Side-chain edits in an antibody Fv designed against phosphoribosyl-ATP pyrophosphatase

The target was phosphoribosyl-ATP pyrophosphatase from Bacillota, possibly a single domain of it: MEDVLTELYEVVTQRHENPQEGSYTCYLFDQGLDKILKKVGEESAETIIAAKNGIKEDTVGEISDLLFHLVVMMKNEGITPDDVKAELSKRHQKSGNLKKFHQVDKNT

The starting Fv, with VH and VL each numbered sequentially, was: VH: EVQLQQSGTVLARPGASVKMSCEASGYKGKLFGIHWVKQRPGQGLEWIGAIYPEEGFPSYIQKFKGKAKLTAVTSTTSVYMELSSLTNEDSAVYYCTLSFPFGEFGYWGQGTLVTVSA VL: EIVLTQSPVTLSVTPGDSVSLSCRASRDVGYSLHWFQQTSHESPRLLIKYASELQSGIPSRFSGSGSGTDFTLSINSVETEDFGMYFCQQTFYYPLTFGGGTKLEIK

All structures, and every gain, loss or lack of change described here, were estimated by computation rather than measured.

The first mutant combined VH G29Y, VH P101H and VL F92L. VH G29 had grazed target E62 and D65, VH P101 had rested on target F68, and VL F92 had lain against target Q14, its backbone hydrogen bonding to Q14 and R15. The combination was predicted to destabilize the complex. No reliable pose emerged, and the loss could not be traced to any one edit.

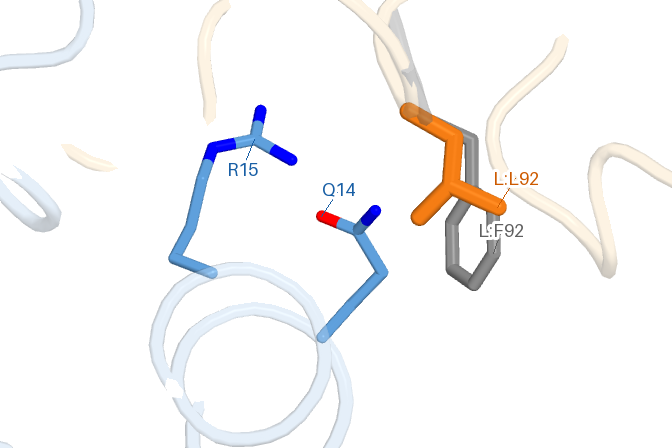
VL F92L beside target Q14 and R15, with the old side chain gray, the new one orange and target residues blue. Throughout, dashed lines are the polar contacts of just the one model drawn; only those that persist from model to model count as bonds in the text.

Again from the starting design, VH Y52F was paired with VL Y93S. VH Y52 had packed against target Y24 and hydrogen bonded to the backbone of G22, while VL Y93 had only brushed target Q14, R15 and Q20. Computed binding went down sharply, and the Fv could not be placed with confidence. Phenylalanine lacks the hydroxyl needed to bond to G22, a plausible cause, although the VL edit may have contributed.

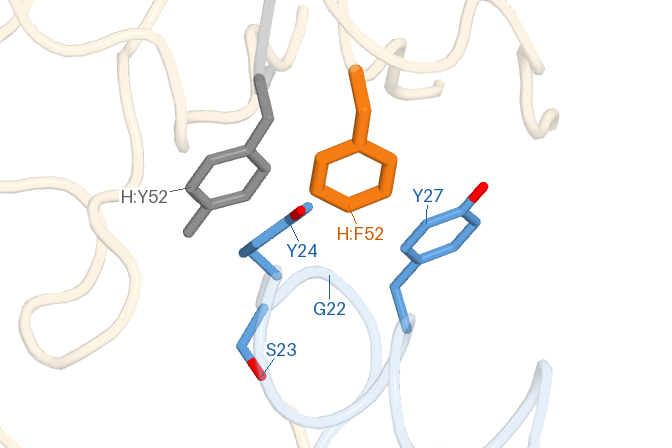
VH Y52F with target G22, S23, Y24 and Y27.

VH Y52R replaced the same tyrosine, this time alongside VL Y94S. VL Y94 had covered target R15, Q20, G22 and S23, with a backbone hydrogen bond to Q20. This mutant was expected to reduce affinity greatly and gave no dependable pose. Both edits removed a ring from the target loop around G22, so either could have been responsible.

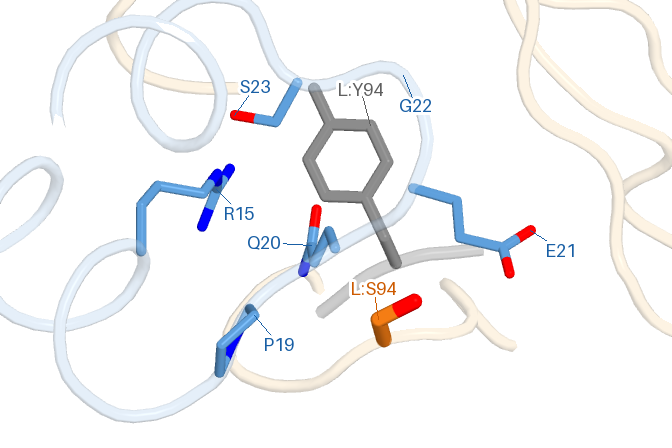
VL Y94S with target R15 and the loop from P19 to S23.

VH Y52M then altered that contact with target G22 and Y24 on its own. It was predicted to destabilize the complex severely, leaving the binding mode uncertain. Methionine is hydrophobic but has neither a flat ring nor a hydroxyl, which suggested that nonpolar bulk was not enough here.

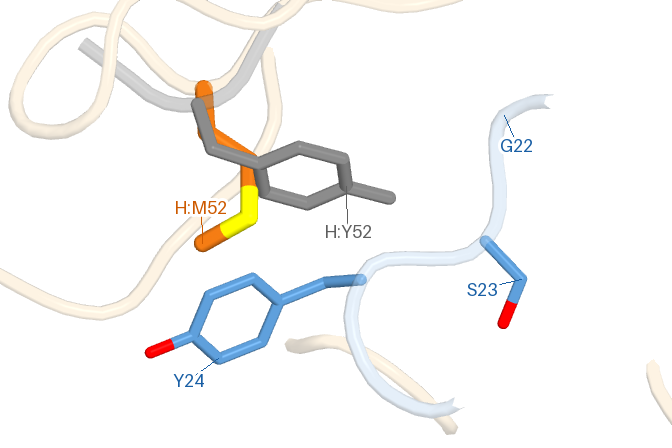
VH Y52M with target G22, S23 and Y24.

The next mutant carried VH S59R and VL F92Y. VH S59 had sat against target G22 and hydrogen bonded to its backbone, and VL F92 had engaged target Q14 and R15. Computed binding went down steeply, with no trustworthy pose. Arginine may have been too large for such a close approach to the backbone, but the two edits were not separated.

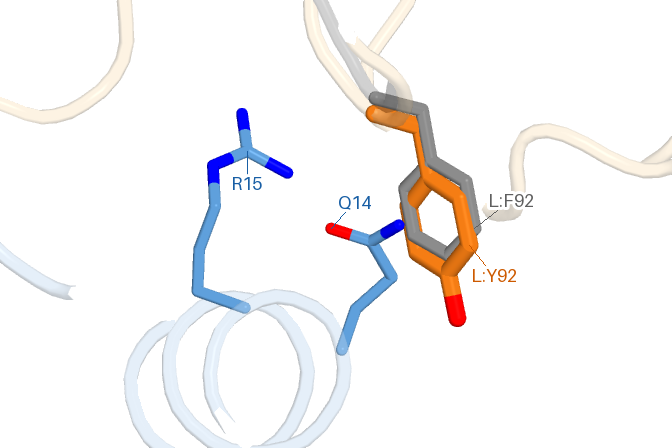
VL F92Y with target Q14 and R15.

VH E55D shortened a side chain that had formed salt bridges with target K35 and K39 and packed against Y24, close to the like-charged E42. A large reduction in affinity was expected, and the pose was unresolved. Since the charge was unchanged, the likely problem was reach, aspartate being one methylene shorter.

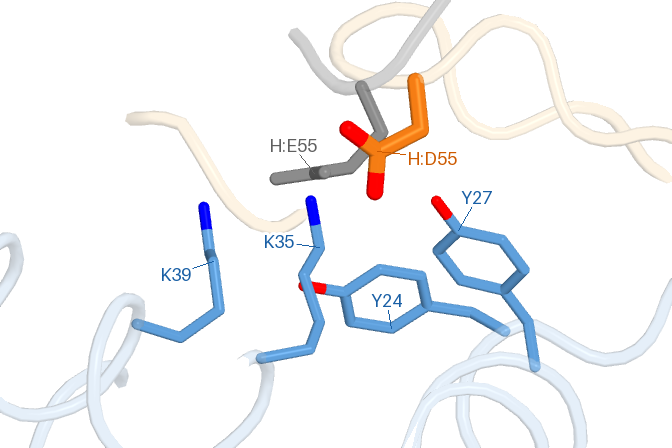
VH E55D with target Y24, Y27, K35 and K39.

VH K28R changed a lysine in the first heavy-chain loop that had made only glancing contact with target D58. The edit was predicted to stabilize the complex, and this mutant became the best design so far. VH R28 formed a salt bridge with D58, probably helped by the reach and broad hydrogen-bonding edge of its guanidinium group. Nearby, VH F32 took over from VH L31 in packing against target Y24.

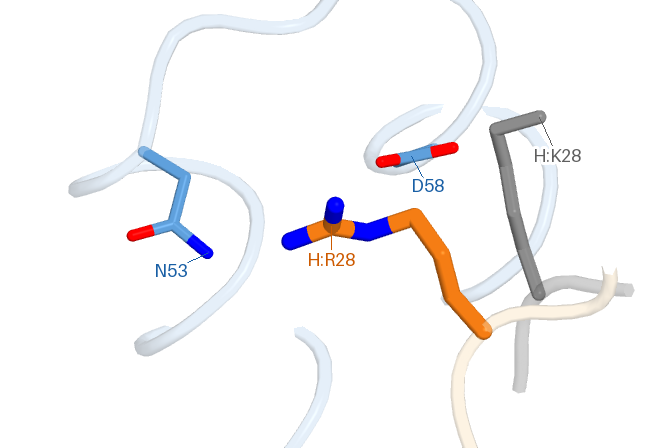
VH K28R with target N53 and D58, the old binder superimposed on the new pose.

On that background, VH L31D replaced a leucine that no longer touched the target consistently. Computed binding went down. VH D31 gained a salt bridge with target K39 but lay near the acidic E43 and D65, and VH E54 lost its own bridge to K39. The edit thus appeared to trade one ion pair for another while adding repulsion.

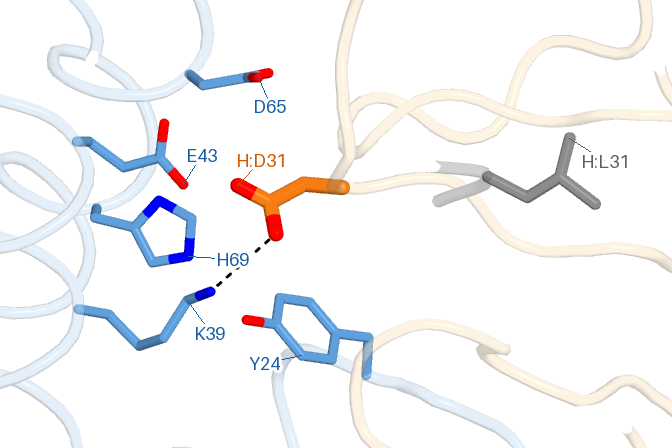
VH L31D with target Y24, K39, E43, D65 and H69, the old binder superimposed on the new pose.

VH F57Y, VL F92Y and VL Y93W were introduced together into the K28R design. VH F57 had barely reached target Y27, VL F92 had contacted target V11, Q14 and R15, and VL Y93 had leaned on Q14. The set was expected to enhance affinity, and all three were carried forward. VH Y57 packed against Y27 and hydrogen bonded to the target G22 backbone, presumably through its new hydroxyl. VL Y92 made backbone hydrogen bonds to both Q14 and R15, and the larger ring of VL W93 extended to target N18. Credit could not be divided, but F92Y was evidently tolerated here, which cast suspicion on VH S59R in the earlier pair.

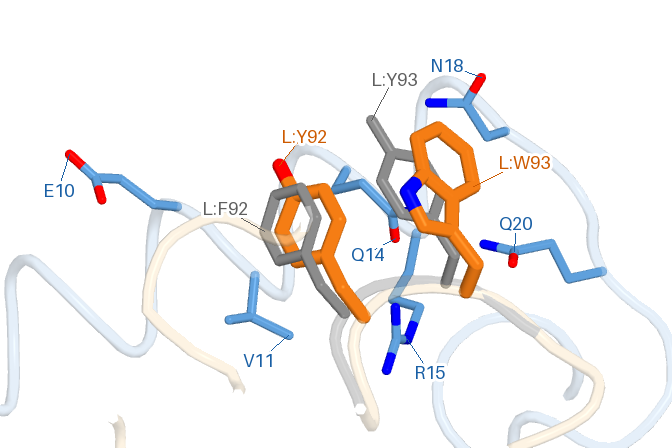
VL F92Y and Y93W with target V11, Q14, R15, N18 and Q20.

VH R28F, F32L and Y57N were then applied to the best design so far. VH R28 had touched target I55 and paired with D58, VH F32 had packed against target Y24, and VH Y57 had engaged target G22 and Y27. The predicted destabilization of the complex was large. VH F28 and L32 made no lasting contacts, and VH N57 made only a hydrogen bond to Y27. VH Y52 also lost its bond to G22. New contacts from VH K30 to target E46 and D65 apparently could not offset the loss of a salt bridge and two packed rings.

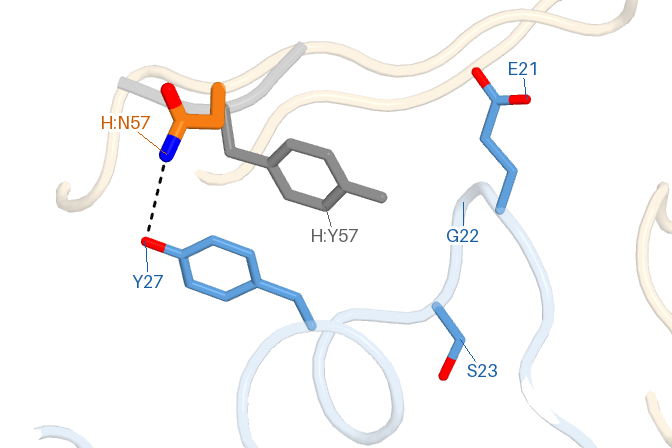
VH Y57N with target E21, G22, S23 and Y27.

Another mutant combined VH E55D with the reversions VH Y57F and VL W93Y. VH E55 had bridged target K35 and K39 and packed against Y24 and Y27, VH Y57 had held target G22 and Y27, and VL W93 had covered target Q14 and N18. Computed binding went down by a wide margin, and no credible pose was found. E55D had been very damaging alone and might have sufficed, so little could be inferred about the reversions.

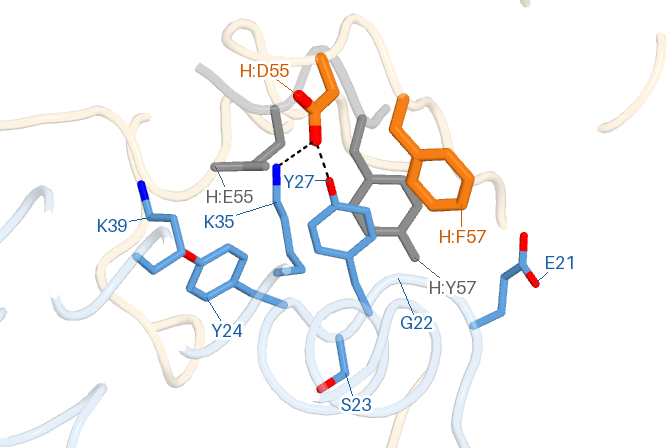
VH E55D and Y57F with target G22, Y24, Y27, K35 and K39.

VH K30R and VH P101W followed. VH K30 had formed a salt bridge with target E43, and VH P101, in the third heavy-chain loop, had lain against target D65 and F68. Together they were predicted to stabilize the complex, and both were retained. VH R30 paired with target E42 and E46, despite the nearby positive charge of K39. VH W101 packed against target L8, S64 and F68 and hydrogen bonded to D65, as suits a large nonpolar ring bearing an NH donor. Its neighbour VH F102 gained packing on target V12 and a backbone bond to R15, although VL Y94 no longer packed against R15. Fuller coverage of the helices was a likely benefit, but neither edit was tested alone.

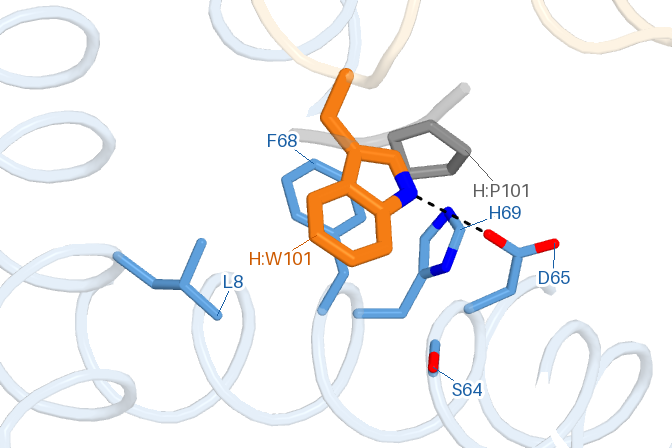
VH P101W with target L8, S64, D65, F68 and H69.

In this new best design so far, VL T91V exchanged a hydroxyl for a methyl group at a residue whose backbone bonded to target R15. The edit was expected to reduce affinity. The backbone bond survived, so the contacts offered no explanation.

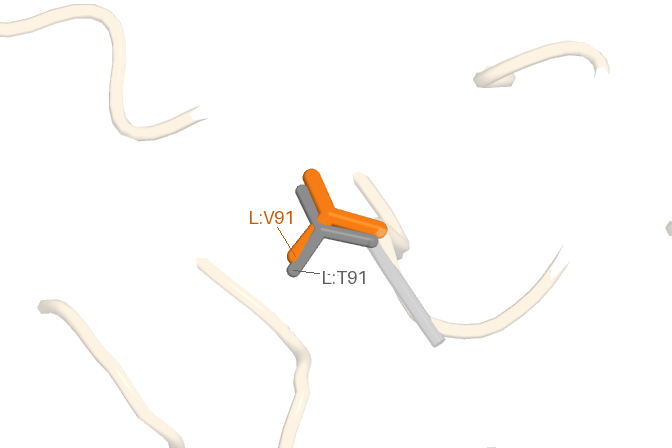
VL T91V, with no target residue close enough to be drawn.

VH Y52T returned to the tyrosine that packed against target Y24 and bonded to the G22 backbone. Computed binding went down. VH T52 still touched Y24 but lost the bond to G22, as did VH Y57. VH E55 gave up packing on Y24 and gained a hydrogen bond to target Y27, while VH F32 picked up target D65 and H69. As with the earlier replacements, losing the tyrosine seemed to weaken the hold on the target loop.

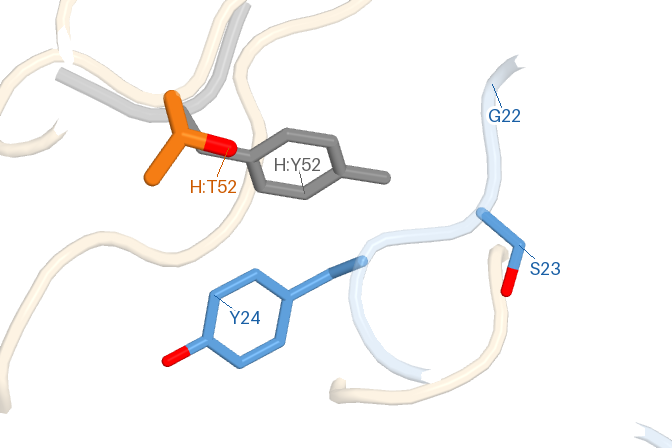
VH Y52T with target G22, S23 and Y24.

VL T91E placed an acid at the position whose backbone bonded to target R15. It was predicted to destabilize the complex. VL E91 kept that bond and added a salt bridge with R15, but VH F102 and VL Y92 lost their backbone bonds to the same arginine, and VH E55 slipped off target Y24. Given that valine also fared worse, threonine may have helped shape the local structure around R15.

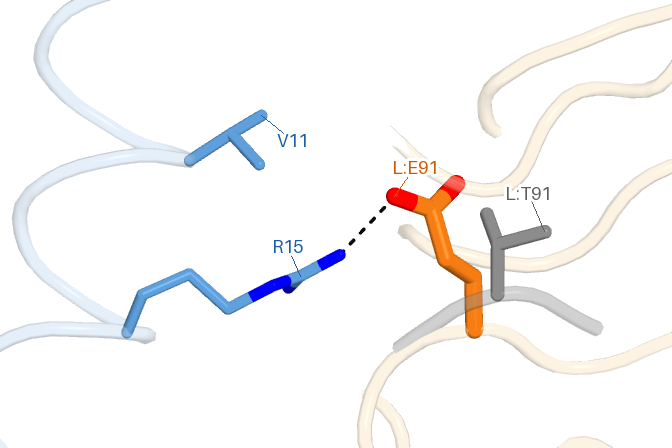
VL T91E with target V11 and R15.

VH E55Y put a ring in place of the glutamate that paired with target K35 and K39 and lay against Y24 and Y27. Affinity was expected to be greatly reduced. VH Y55 packed against Y24 and K39 and hydrogen bonded to K39, but both salt bridges were gone, as was the bond from VH Y57 to target G22. Read with E55D, this implied a need for both negative charge and length.

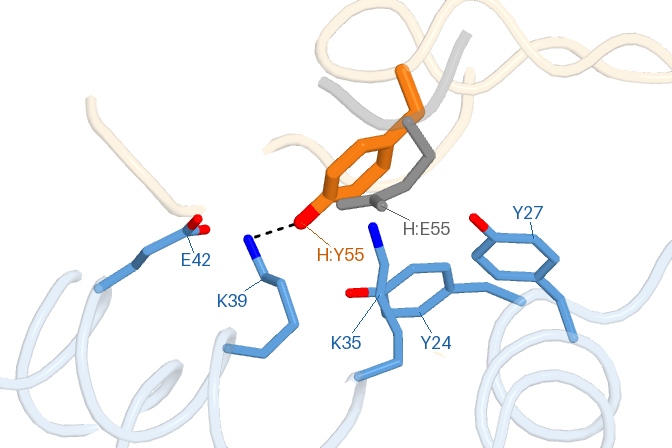
VH E55Y with target Y24, Y27, K35, K39 and E42.

VH P58K changed a proline in the second heavy-chain loop that had no persistent target contact. Computed binding went up, and the edit was kept. The lysine made no steady contact either, but the adjacent VH S59 regained its hydrogen bond to the target G22 backbone. The effect was probably indirect, with removal of the proline letting the loop settle differently.

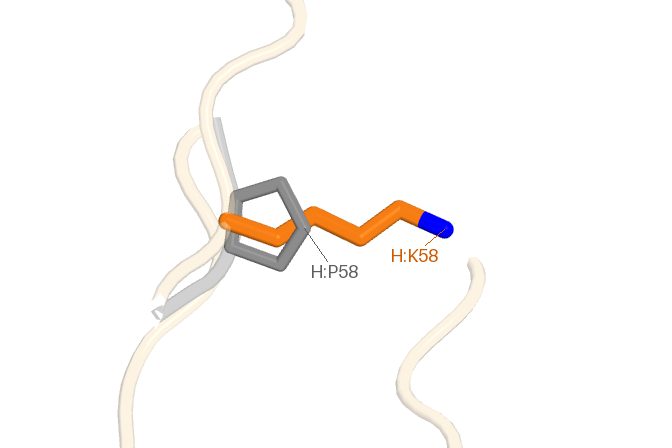
VH P58K, with no target residue near enough to be drawn.

With P58K in place, VH Y57G removed the side chain that packed against target G22 and Y27 and bonded to the G22 backbone. The edit was predicted to destabilize the complex strongly. Glycine made no stable contact, VH S59 lost its bond to G22, and the only gain was VH R30 touching target E62. The ring probably both covered the target and steadied its own loop.

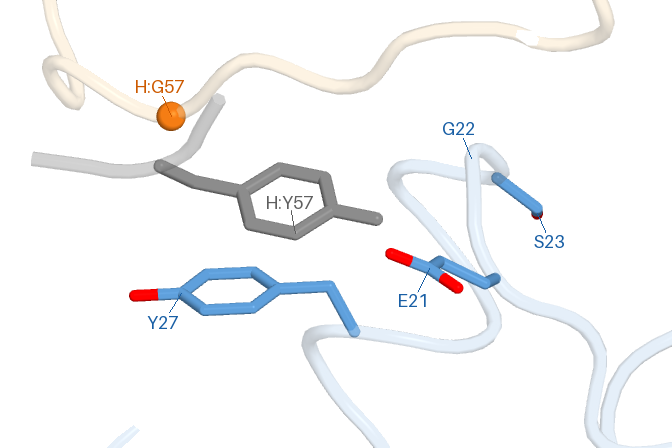
VH Y57G with target E21, G22, S23 and Y27.

The best design overall was therefore the P58K mutant, which carried VH K28R, K30R, F57Y, P58K and P101W with VL F92Y and Y93W. Its interface was modelled with confidence, and its computed binding was far above that of the start. Its sequence was: VH: EVQLQQSGTVLARPGASVKMSCEASGYRGRLFGIHWVKQRPGQGLEWIGAIYPEEGYKSYIQKFKGKAKLTAVTSTTSVYMELSSLTNEDSAVYYCTLSFWFGEFGYWGQGTLVTVSA VL: EIVLTQSPVTLSVTPGDSVSLSCRASRDVGYSLHWFQQTSHESPRLLIKYASELQSGIPSRFSGSGSGTDFTLSINSVETEDFGMYFCQQTYWYPLTFGGGTKLEIK

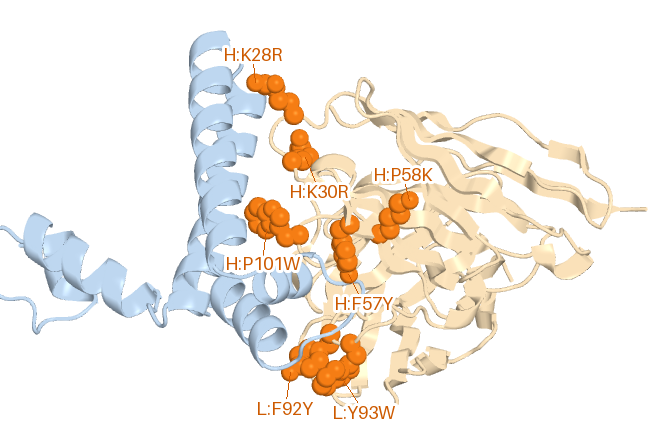
The whole final complex, with the target pale blue, the binder pale orange and side chains that differ from the start as orange spheres.

Taken together, the predictions favored tyrosines at VH 52 and 57 against target Y24 and Y27, with VH Y57 and the small VH S59 bonding to the exposed backbone of G22. They favored glutamate at VH 55 to reach the target lysines, particularly K39, and arginine at VH 28 beside target D58. Large aromatics, VH W101 and F102, suited the nonpolar patch of target L8, V11, V12 and F68, although W101 arrived together with VH R30, which had no steady contact in the final model. VL T91, Y92, W93 and Y94 lined the target from Q14 to S23 with backbone hydrogen bonds and ring packing, and lysine was preferred to proline at VH 58.

The predictions disfavored replacing VH Y52, stripping the ring from VH 57, shortening or neutralizing VH E55, and substituting valine or glutamate for VL T91. They also argued against adding a salt bridge at the cost of existing bonds, or placing an acid near target E43 and D65.